A nanobody against a bacterial SHSP domain, swap by swap

The most distinctive residue of this site was a cysteine, the first of an adjacent pair in a loop just beyond a strand. It belonged to the target, a bacterial SHSP domain-containing protein, and the binder was a 124-residue nanobody, numbered here sequentially along its chain. All structures and binding effects below were computed, and none has been checked by experiment.

Target: MNELSIEKRKLAAELCSCVDDEKSSIHLEFTIPGVKKEDIDLKLNNDGFSLKAEKNDAEYVSTGTFCCPVEIEKTEANYENGLLLINIPLKDPWENAYNVTIH

Starting nanobody: QVQLVESGGGLVQAGGSLRLSCAASRRDPSTYFMAWFRQAPGKEREFVAKINWYSGRTTYGDSVKGRFTISRDKGKNTVYLQMDSLKPEDTAVYYCAALDGPVSTGRPEEYDYWGQGTQVTVSS

Modelled complex:
Amino acid sequence: MNELSIEKRKLAAELCSCVDDEKSSIHLEFTIPGVKKEDIDLKLNNDGFSLKAEKNDAEYVSTGTFCCPVEIEKTEANYENGLLLINIPLKDPWENAYNVTIH
Amino acid sequence: QVQLVESGGGLVQAGGSLRLSCAASRRDPSTYFMAWFRQAPGKEREFVAKINWYSGRTTYGDSVKGRFTISRDKGKNTVYLQMDSLKPEDTAVYYCAALDGPVSTGRPEEYDYWGQGTQVTVSS
């Protein structure tokens, strides 16, 4: 029996994205029907994301870049019924701010 | 309301170079990404390059990586595409595009504004 597998068909994951004005975060919404939660591989770094999500005869793939600096460690992701919702907080530019003394 | 105008296209021999320009009629602070796409006859639009307007970070399509360079001049509201080592396969209409969103995946459907295009023809 040949150990080689047939390479899966690549599908583009449908993405909606926006900025939440009140929470200073990027919201991502991927529509990936037929994927089980345990088969989702979502990676972030400071510059962007990489999504791979396998199902029977296909694999969703998506990569993208962020506009702005993000807090990758505070990212939250929720998945239900083929809808992957991701909230990525933006970095606070004043987090390490220095108070300047005025004479 | 932003109008994008491409220029710099033309006929060039294989191995040659061209520089495309894309002038924007006004600057929208919410426009984070500018990009170049191209479309050969009978094919869908293909991602060529994008640039984060503020950070200057660039991303390239695999077919042009190492040969094309995207850049911008903030003072002129202009994005450029320097095309070197041109091949007949690079023949296409080249489009400038702008995206008012926080994330770019390089898909043409995500871009909000488009120029009319400029023809690039590379002869063998």
């Amino acid at each position: 029996m040949n150990e080689l597998s047939i390479e899966k068909r690549k599908l583009a994951a449908e993405l909606c994205s926006c900025v939440d004005d009140e929470k200073s975060s990027i919201h991502l919404e991927f529509t990936i029907p037929g994927v089980k939660k345990e088969d989702i591989d979502l990676k972030l770094n400071n510059d962007g994301f990489s999504l791979k999500a396998e199902k029977n005869d296909a694999e969703y793939v998506s990569t993208g870049t962020f506009c702005c600096p993000v807090e990758i460690e505070k990212t939250e992701a929720n998945y239900e019924n083929g809808l992957l919702l991701i909230n990525i907080p933006l970095k606070d530019p004043w987090e390490n701010a220095y108070n300047v003394t005025i004479h | 309301q932003v109008q994008l105008v491409e220029s710099g296209g033309g006929l060039v021999q294989a191995g040659g170079s061209l520089r495309l320009s894309c002038a924007a009629s006004r600057r929208d602070p919410s426009t984070y990404f500018m990009a170049w796409f191209r479309q050969a006859p009978g094919k869908e639009r293909e991602f060529v390059a994008k640039i984060n307007w503020y950070s200057g970070r660039t991303t390239y399509g695999d077919s042009v990586k190492g040969r094309f360079t995207i850049s911008r001049d903030k003072g002129k509201n202009t994005v450029y595409l320097q095309m070197d080592s041109l091949k007949p396969e690079d023949t296409a209409v080249y489009y400038c595009a702008a995206l008012d969103g926080p994330v770019s995946t390089g898909r043409p459907e995500e871009y909000d504004y488009w120029g009319q295009g400029t023809q690039v023809t590379v002869s063998s």

That cysteine was Cys67, and all three binder loops reached it. From CDR1, Tyr32 and Phe33 rested against it. From CDR2, Asn52 hydrogen-bonded to its backbone. From CDR3, Pro102 made a backbone hydrogen bond with it, while the following residues ran along the neighboring target strands.

The first step put asparagine in place of the binder's Tyr54, a CDR2 residue with no steady target contact. With this swap, predicted affinity rose. Asn54 made no steady contact either, so the contacts did not explain the gain. The variant became the running best.

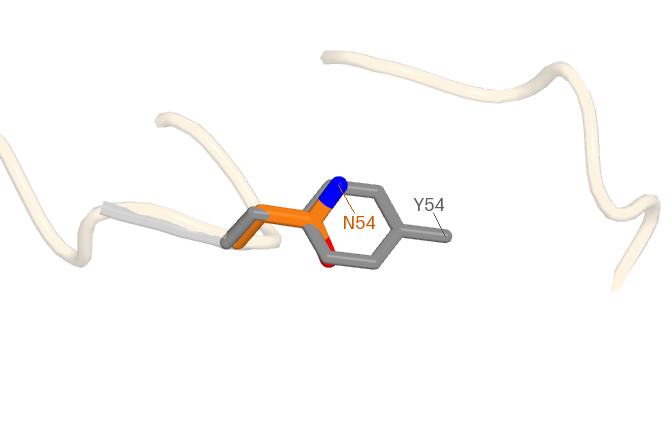
Asparagine in place of Tyr54, with no target residue near enough to draw; close-ups show old side chains in gray, new ones in orange and target residues in blue. Here and below, any dashes link polar atoms that lie close in one sampled model; some don't hold up in repeat predictions, and the text doesn't count them.

The second step put valine in place of Tyr32, tyrosine in place of Phe33, aspartate in place of Ser104 and glycine in place of Arg107. The two aromatics had covered the target's Phe66 to Cys68. In CDR3, Ser104 had bonded backbone to backbone with target Thr65, and Arg107 had grazed Ala12 to Glu14. The model had the target held far more weakly, and the variant was dropped. No reliable binding arrangement emerged, and no single swap could be blamed.

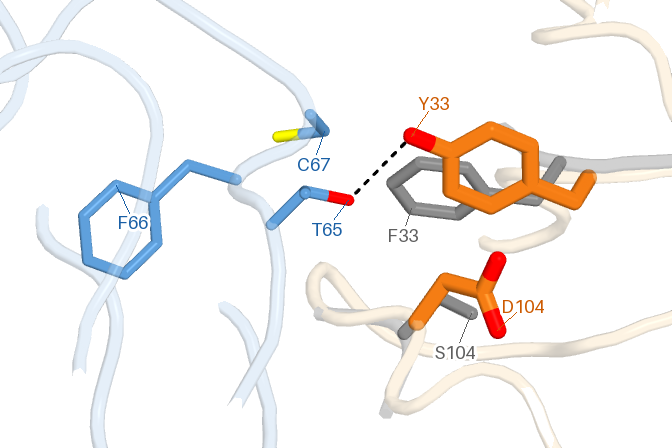
Tyrosine at 33 and aspartate at 104, with target Thr65, Phe66 and Cys67.

Next came tyrosine in place of Asn52, the hydrogen-bond partner of the Cys67 backbone. For predicted binding, this was very harmful, and it was set aside. Tyr52 hydrogen-bonded to target Thr65 and lay against Thr65, Phe66 and Cys67, while binder Tyr32 picked up target Val19. The bond to Cys67 was gone, however, suggesting that one well-placed amide was worth more than a ring with extra contacts.

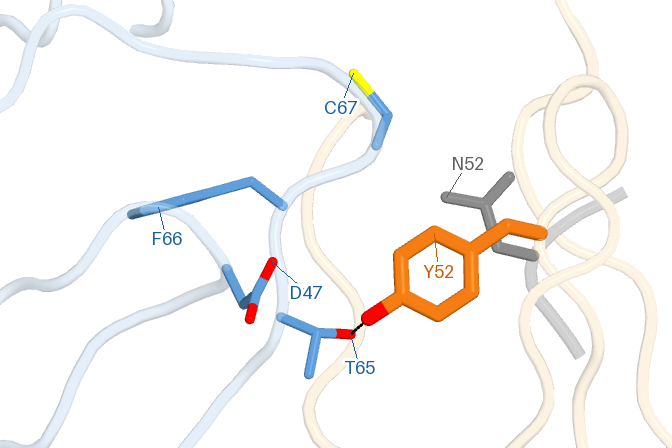
Tyrosine in place of Asn52, with target Asp47, Thr65, Phe66 and Cys67.

Step four put tyrosine in place of Phe33, serine in place of Pro102, asparagine in place of Ser104 and glutamate in place of Thr105. Phe33 and Ser104 had met the target's Thr65 to Cys67, Pro102 had nestled against Ser17, Cys18, Val19 and Ile26, and Thr105 against Phe49 and Thr63. The set appeared to impair modeled binding severely and was discarded. It gave no trustworthy complex, perhaps because it added polarity where nonpolar surfaces had met.

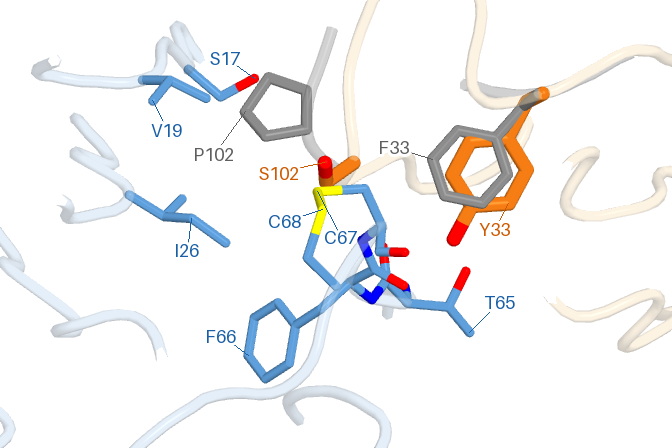
Overlay of serine at 102 and tyrosine at 33, with target Ser17, Val19, Ile26 and Thr65 to Cys68.

Step five put aspartate in place of Pro29, a CDR1 residue without steady target contact. The variant was predicted to bind about as well as the running best, which stayed unchanged. Asp29 also stayed clear of the target, which probably explained the indifference, although Pro102 now leaned on Cys67.

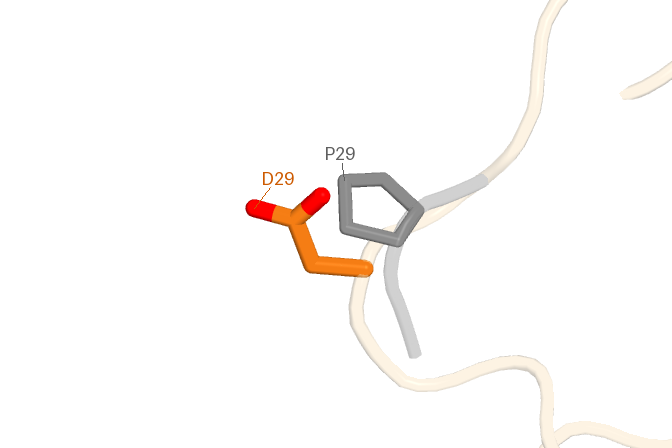
Aspartate in place of Pro29, with no target residue near enough to draw.

Step six put glutamine in place of Ser104, whose backbone had paired with target Thr65. Predicted affinity fell sharply, the complex became uncertain, and serine stayed. Glutamine has the same backbone groups, so the likely trouble was its side chain: a pairing this close may leave little room.

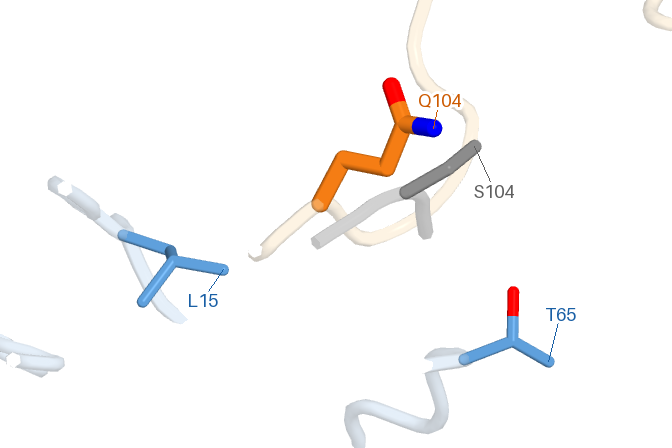
Overlay of glutamine in place of Ser104, with target Leu15 and Thr65.

Step seven put valine in place of Phe33, serine in place of Thr59, threonine in place of Pro102 and valine in place of Arg107. Phe33 and Pro102 had flanked target Cys67, whereas CDR2's Thr59 had only brushed Thr65, and Arg107 the stretch around Ala13. The target was expected to be held much more weakly, so none was kept. The binder found no convincing placement, plausibly from losing both rings beside Cys67.

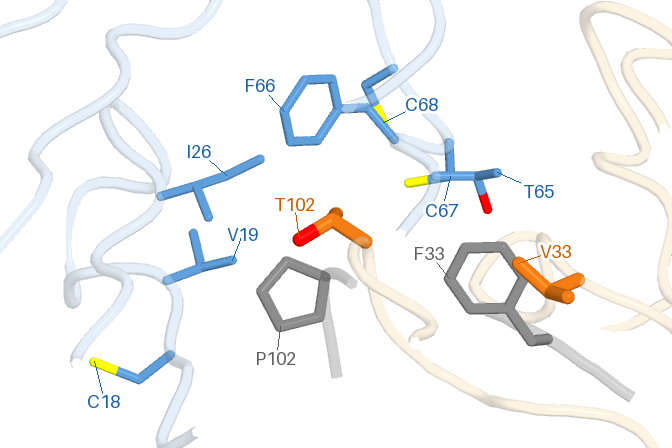
Threonine at 102 and valine at 33, with target Cys18, Val19, Ile26 and Thr65 to Cys68.

Step eight combined aspartate in place of Pro29 with three CDR3 swaps: isoleucine in place of Leu99, glutamate in place of Pro108 and aspartate in place of Glu110. None of the old residues had touched the target steadily. For predicted binding, the combination was beneficial, and all four were carried forward. The new residues made no steady contacts either, but Tyr32 gained target Val19 and Pro102 packed against Cys67, while Lys50 lost its hydrogen bond to Thr65 and Val103 lost Leu28. The loops may have settled differently, though no one swap could take credit.

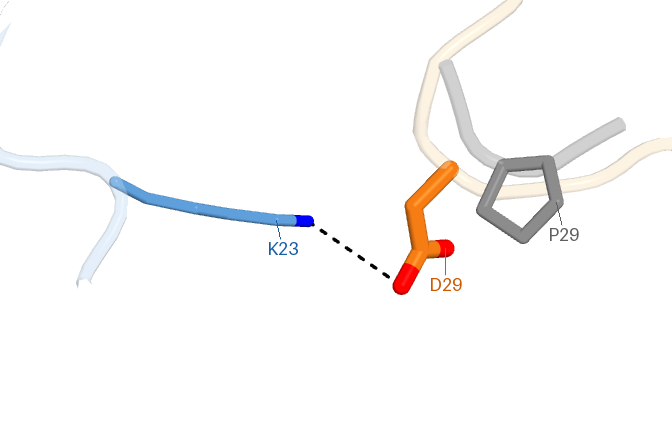
Overlay of aspartate in place of Pro29, with target Lys23.

Step nine put glutamate in place of Tyr32 and tyrosine in place of Thr105. Tyr32 had covered target Val19, Cys67 and Cys68, and Thr105 had skimmed Leu15, Phe49 and Ser62 to Gly64. The pair appeared to weaken computed binding greatly and was rejected. No dependable complex formed. A charge on a nonpolar patch, crowding at 105, or both could have been responsible.

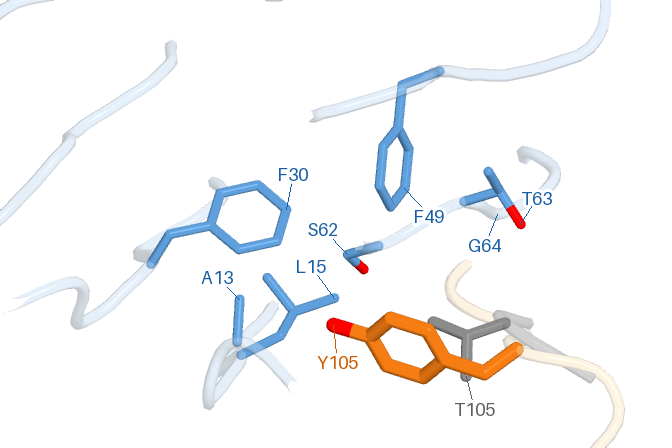
Overlay of tyrosine in place of Thr105, with target Leu15, Phe49 and Ser62 to Gly64.

Step ten put proline in place of Phe33, which had rested on target Phe66 and Cys67. This variant was predicted to bind far less avidly than the running best and was dropped. Its position on the target was unresolved. Proline removed the aromatic surface and constrained the backbone, and either could have mattered.

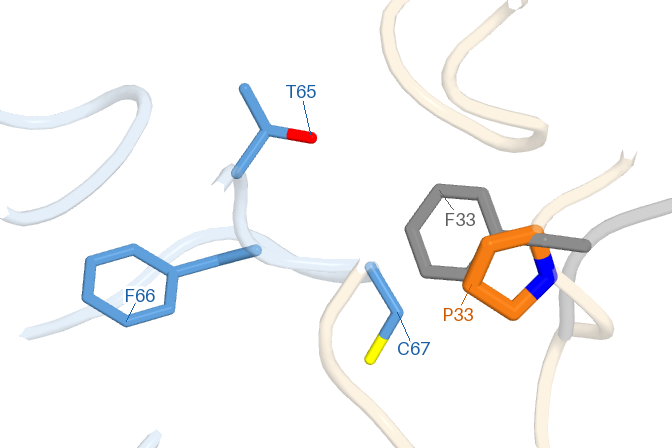
Proline in place of Phe33, with target Thr65, Phe66 and Cys67.

Step eleven put valine in place of Tyr32, threonine in place of Asn52, asparagine in place of Arg57 and leucine in place of Arg107. The first two had engaged the target around Cys67, CDR2's Arg57 had formed a salt bridge with Asp47, and Arg107 had grazed Ala12. Predicted affinity dropped steeply, and the running best stood. Val32 and Thr52 touched only Cys67, Asn57 and Leu107 touched nothing steadily, and Pro102 no longer packed against Cys67. Thinner coverage there and the missing hydrogen bond from position 52 were plausible causes.

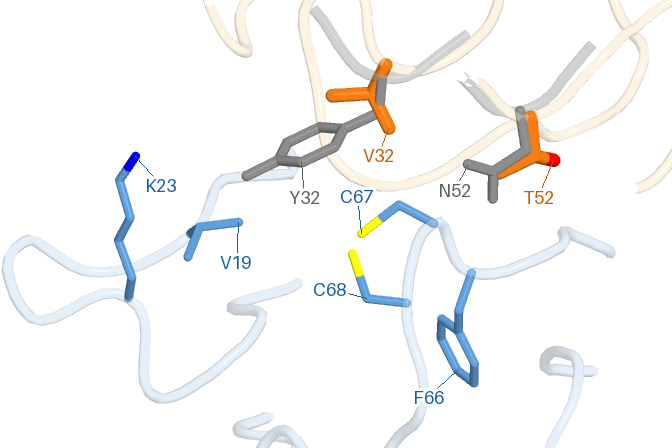
Valine at 32 and threonine at 52, with target Val19, Lys23 and Phe66 to Cys68.

Step twelve put proline in place of Tyr32, the ring spanning target Val19 and both loop cysteines. The modeled hold on the target became far weaker, and tyrosine stayed. No credible complex remained. Proline presumably could not reach across that patch, and may also have distorted CDR1.

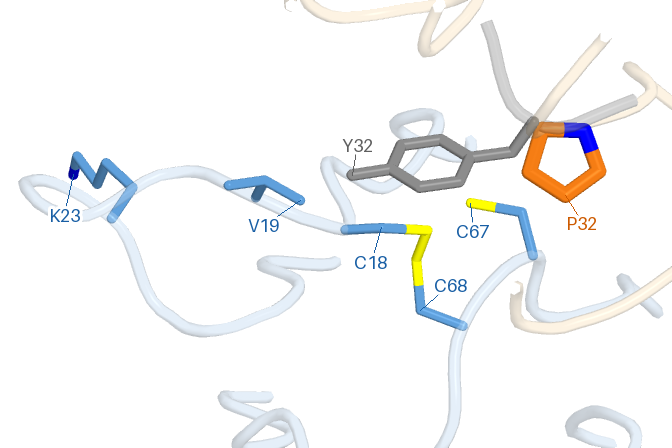
Proline in place of Tyr32, with target Cys18, Val19, Lys23, Cys67 and Cys68.

Step thirteen put threonine in place of Ser104 and valine in place of Thr105. Ser104 had by then made two hydrogen bonds with target Thr65, and Thr105 had lightly touched the adjoining strand surface. For predicted binding, these conservative swaps were very harmful, and both were dropped. The binder had no well-defined placement. An extra methyl at 104 or a lost hydroxyl at 105 may have upset a close fit.

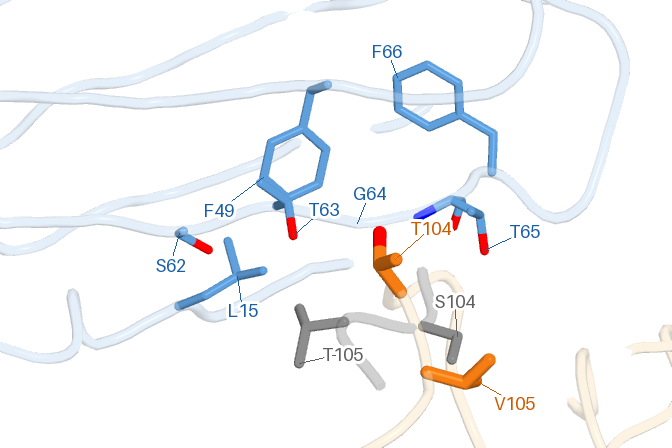
Overlay of threonine at 104 and valine at 105, with target Leu15, Phe49 and Ser62 to Phe66.

Step fourteen put serine in place of Asp29, arginine in place of Lys50, histidine in place of Asn54 and alanine in place of Val103. Asp29 had made no steady contact, Lys50 and Asn54 had brushed target Thr65 and Cys68 respectively, and Val103 had pressed on Ser17 and Phe49. The set appeared to impair predicted binding and was not kept. Ser29 and Arg50 had no steady partners, His54 grazed both loop cysteines, and Ser104 lost one bond to Thr65. Ala103 only skimmed its surroundings, so an underfilled hollow was one possible cause.

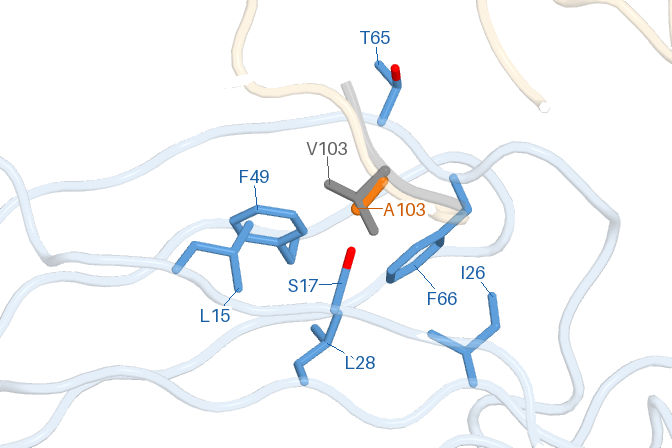
Alanine in place of Val103, with target Leu15, Ser17, Ile26, Leu28, Phe49, Thr65 and Phe66.

Step fifteen put tryptophan in place of Phe33, beside target Phe66 and Cys67, and arginine in place of Thr105, which had lain lightly over Thr63 and its neighbors. The variant was expected to bind far less avidly than the running best and was discarded. It gave no reliable complex, perhaps because one or both larger side chains could not fit.

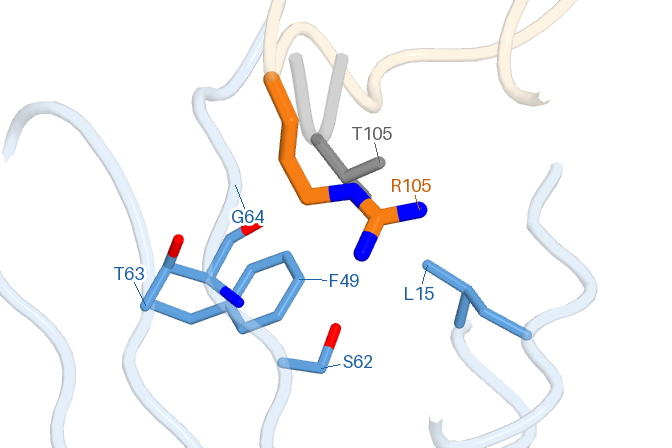
Overlay of arginine in place of Thr105, with target Leu15, Phe49 and Ser62 to Gly64.

Step sixteen put methionine in place of Val103, which had sat against target Ser17 and Phe49. Computed affinity fell a long way, no clear arrangement emerged, and valine stayed. Both residues are hydrophobic, so shape probably mattered, with compact, branched valine suiting the hollow better than a long, flexible chain.

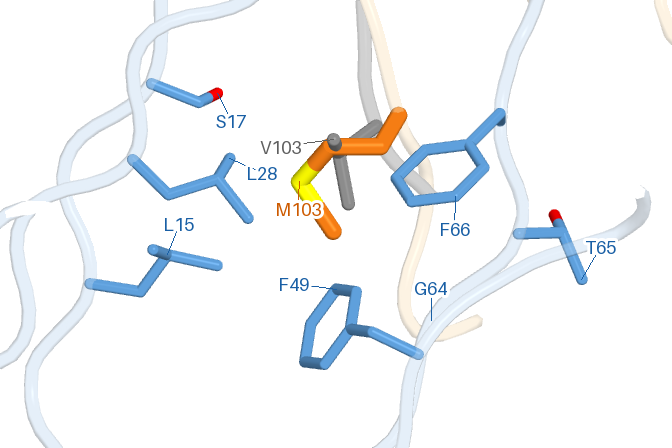
Methionine in place of Val103, with target Leu15, Ser17, Leu28, Phe49 and Phe66.

Step seventeen put isoleucine in place of Phe33, the partner of target Phe66 and Cys67, and lysine in place of Arg57, the partner of Asp47. The target was predicted to be held much more weakly, and neither was adopted. The complex was again poorly defined. Since lysine kept the charge, the lost ring was the likelier cause, though this was not isolated.

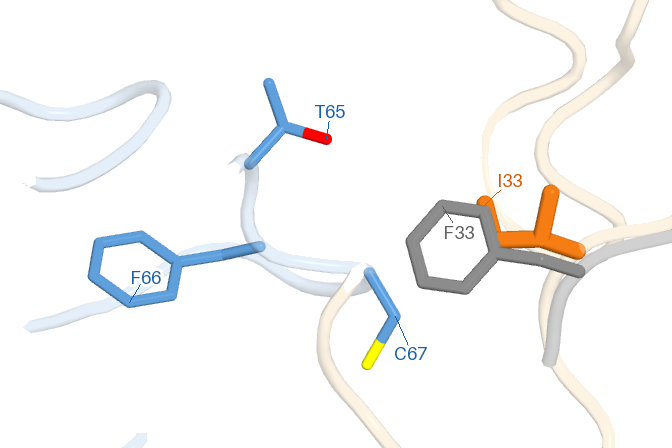
Isoleucine in place of Phe33, with target Thr65, Phe66 and Cys67.

Step eighteen put isoleucine in place of Thr31, a CDR1 residue without steady contact, and alanine in place of Arg57, still bridged to target Asp47. For predicted binding, the pair was beneficial, and both were kept. Neither new residue touched the target steadily, leaving the gain unexplained, but the salt bridge was evidently dispensable in this variant.

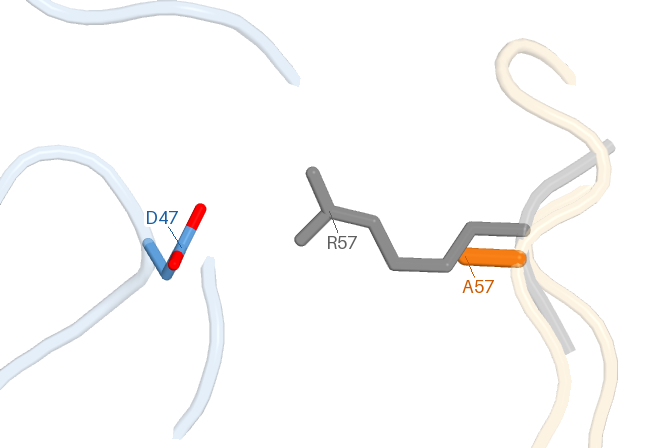
Alanine in place of Arg57, with target Asp47.

That variant was the overall best, carrying Asp29, Ile31, Asn54, Ala57, Ile99, Glu108 and Asp110. It was predicted to bind far better than the start, with moderate confidence in the modeled interface.

Final nanobody: QVQLVESGGGLVQAGGSLRLSCAASRRDDSIYFMAWFRQAPGKEREFVAKINWNSGATTYGDSVKGRFTISRDKGKNTVYLQMDSLKPEDTAVYYCAAIDGPVSTGREEDYDYWGQGTQVTVSS

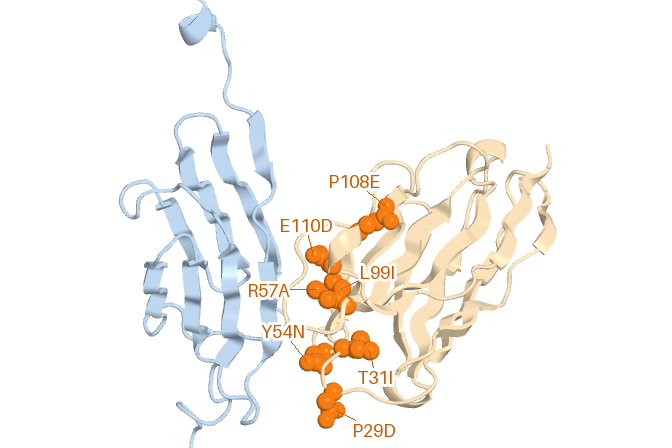
The final complex, with the target in pale blue, the binder in pale orange and side chains differing from the start as orange spheres.

The predictions favored a binder that surrounded target Cys67 and ran closely along Thr65. That meant tyrosine at binder position 32 over Val19 and the cysteine pair, phenylalanine at 33 against Phe66 and Cys67, and asparagine at 52 bonding to the Cys67 backbone. In CDR3, they favored proline at 102 against Ser17 to Val19, Ile26 and Cys67, compact valine at 103 against Ser17, Phe49 and Phe66, and small serine at 104 pairing with Thr65. Threonine looked safest at 105, although it and Pro102 were only ever changed alongside other residues.

They disfavored proline at 32 or 33, a bulky ring at 52 and longer side chains at 103 or 104. Every predicted gain came from changes outside that core, so the surrounding loop positions looked like the best places to explore.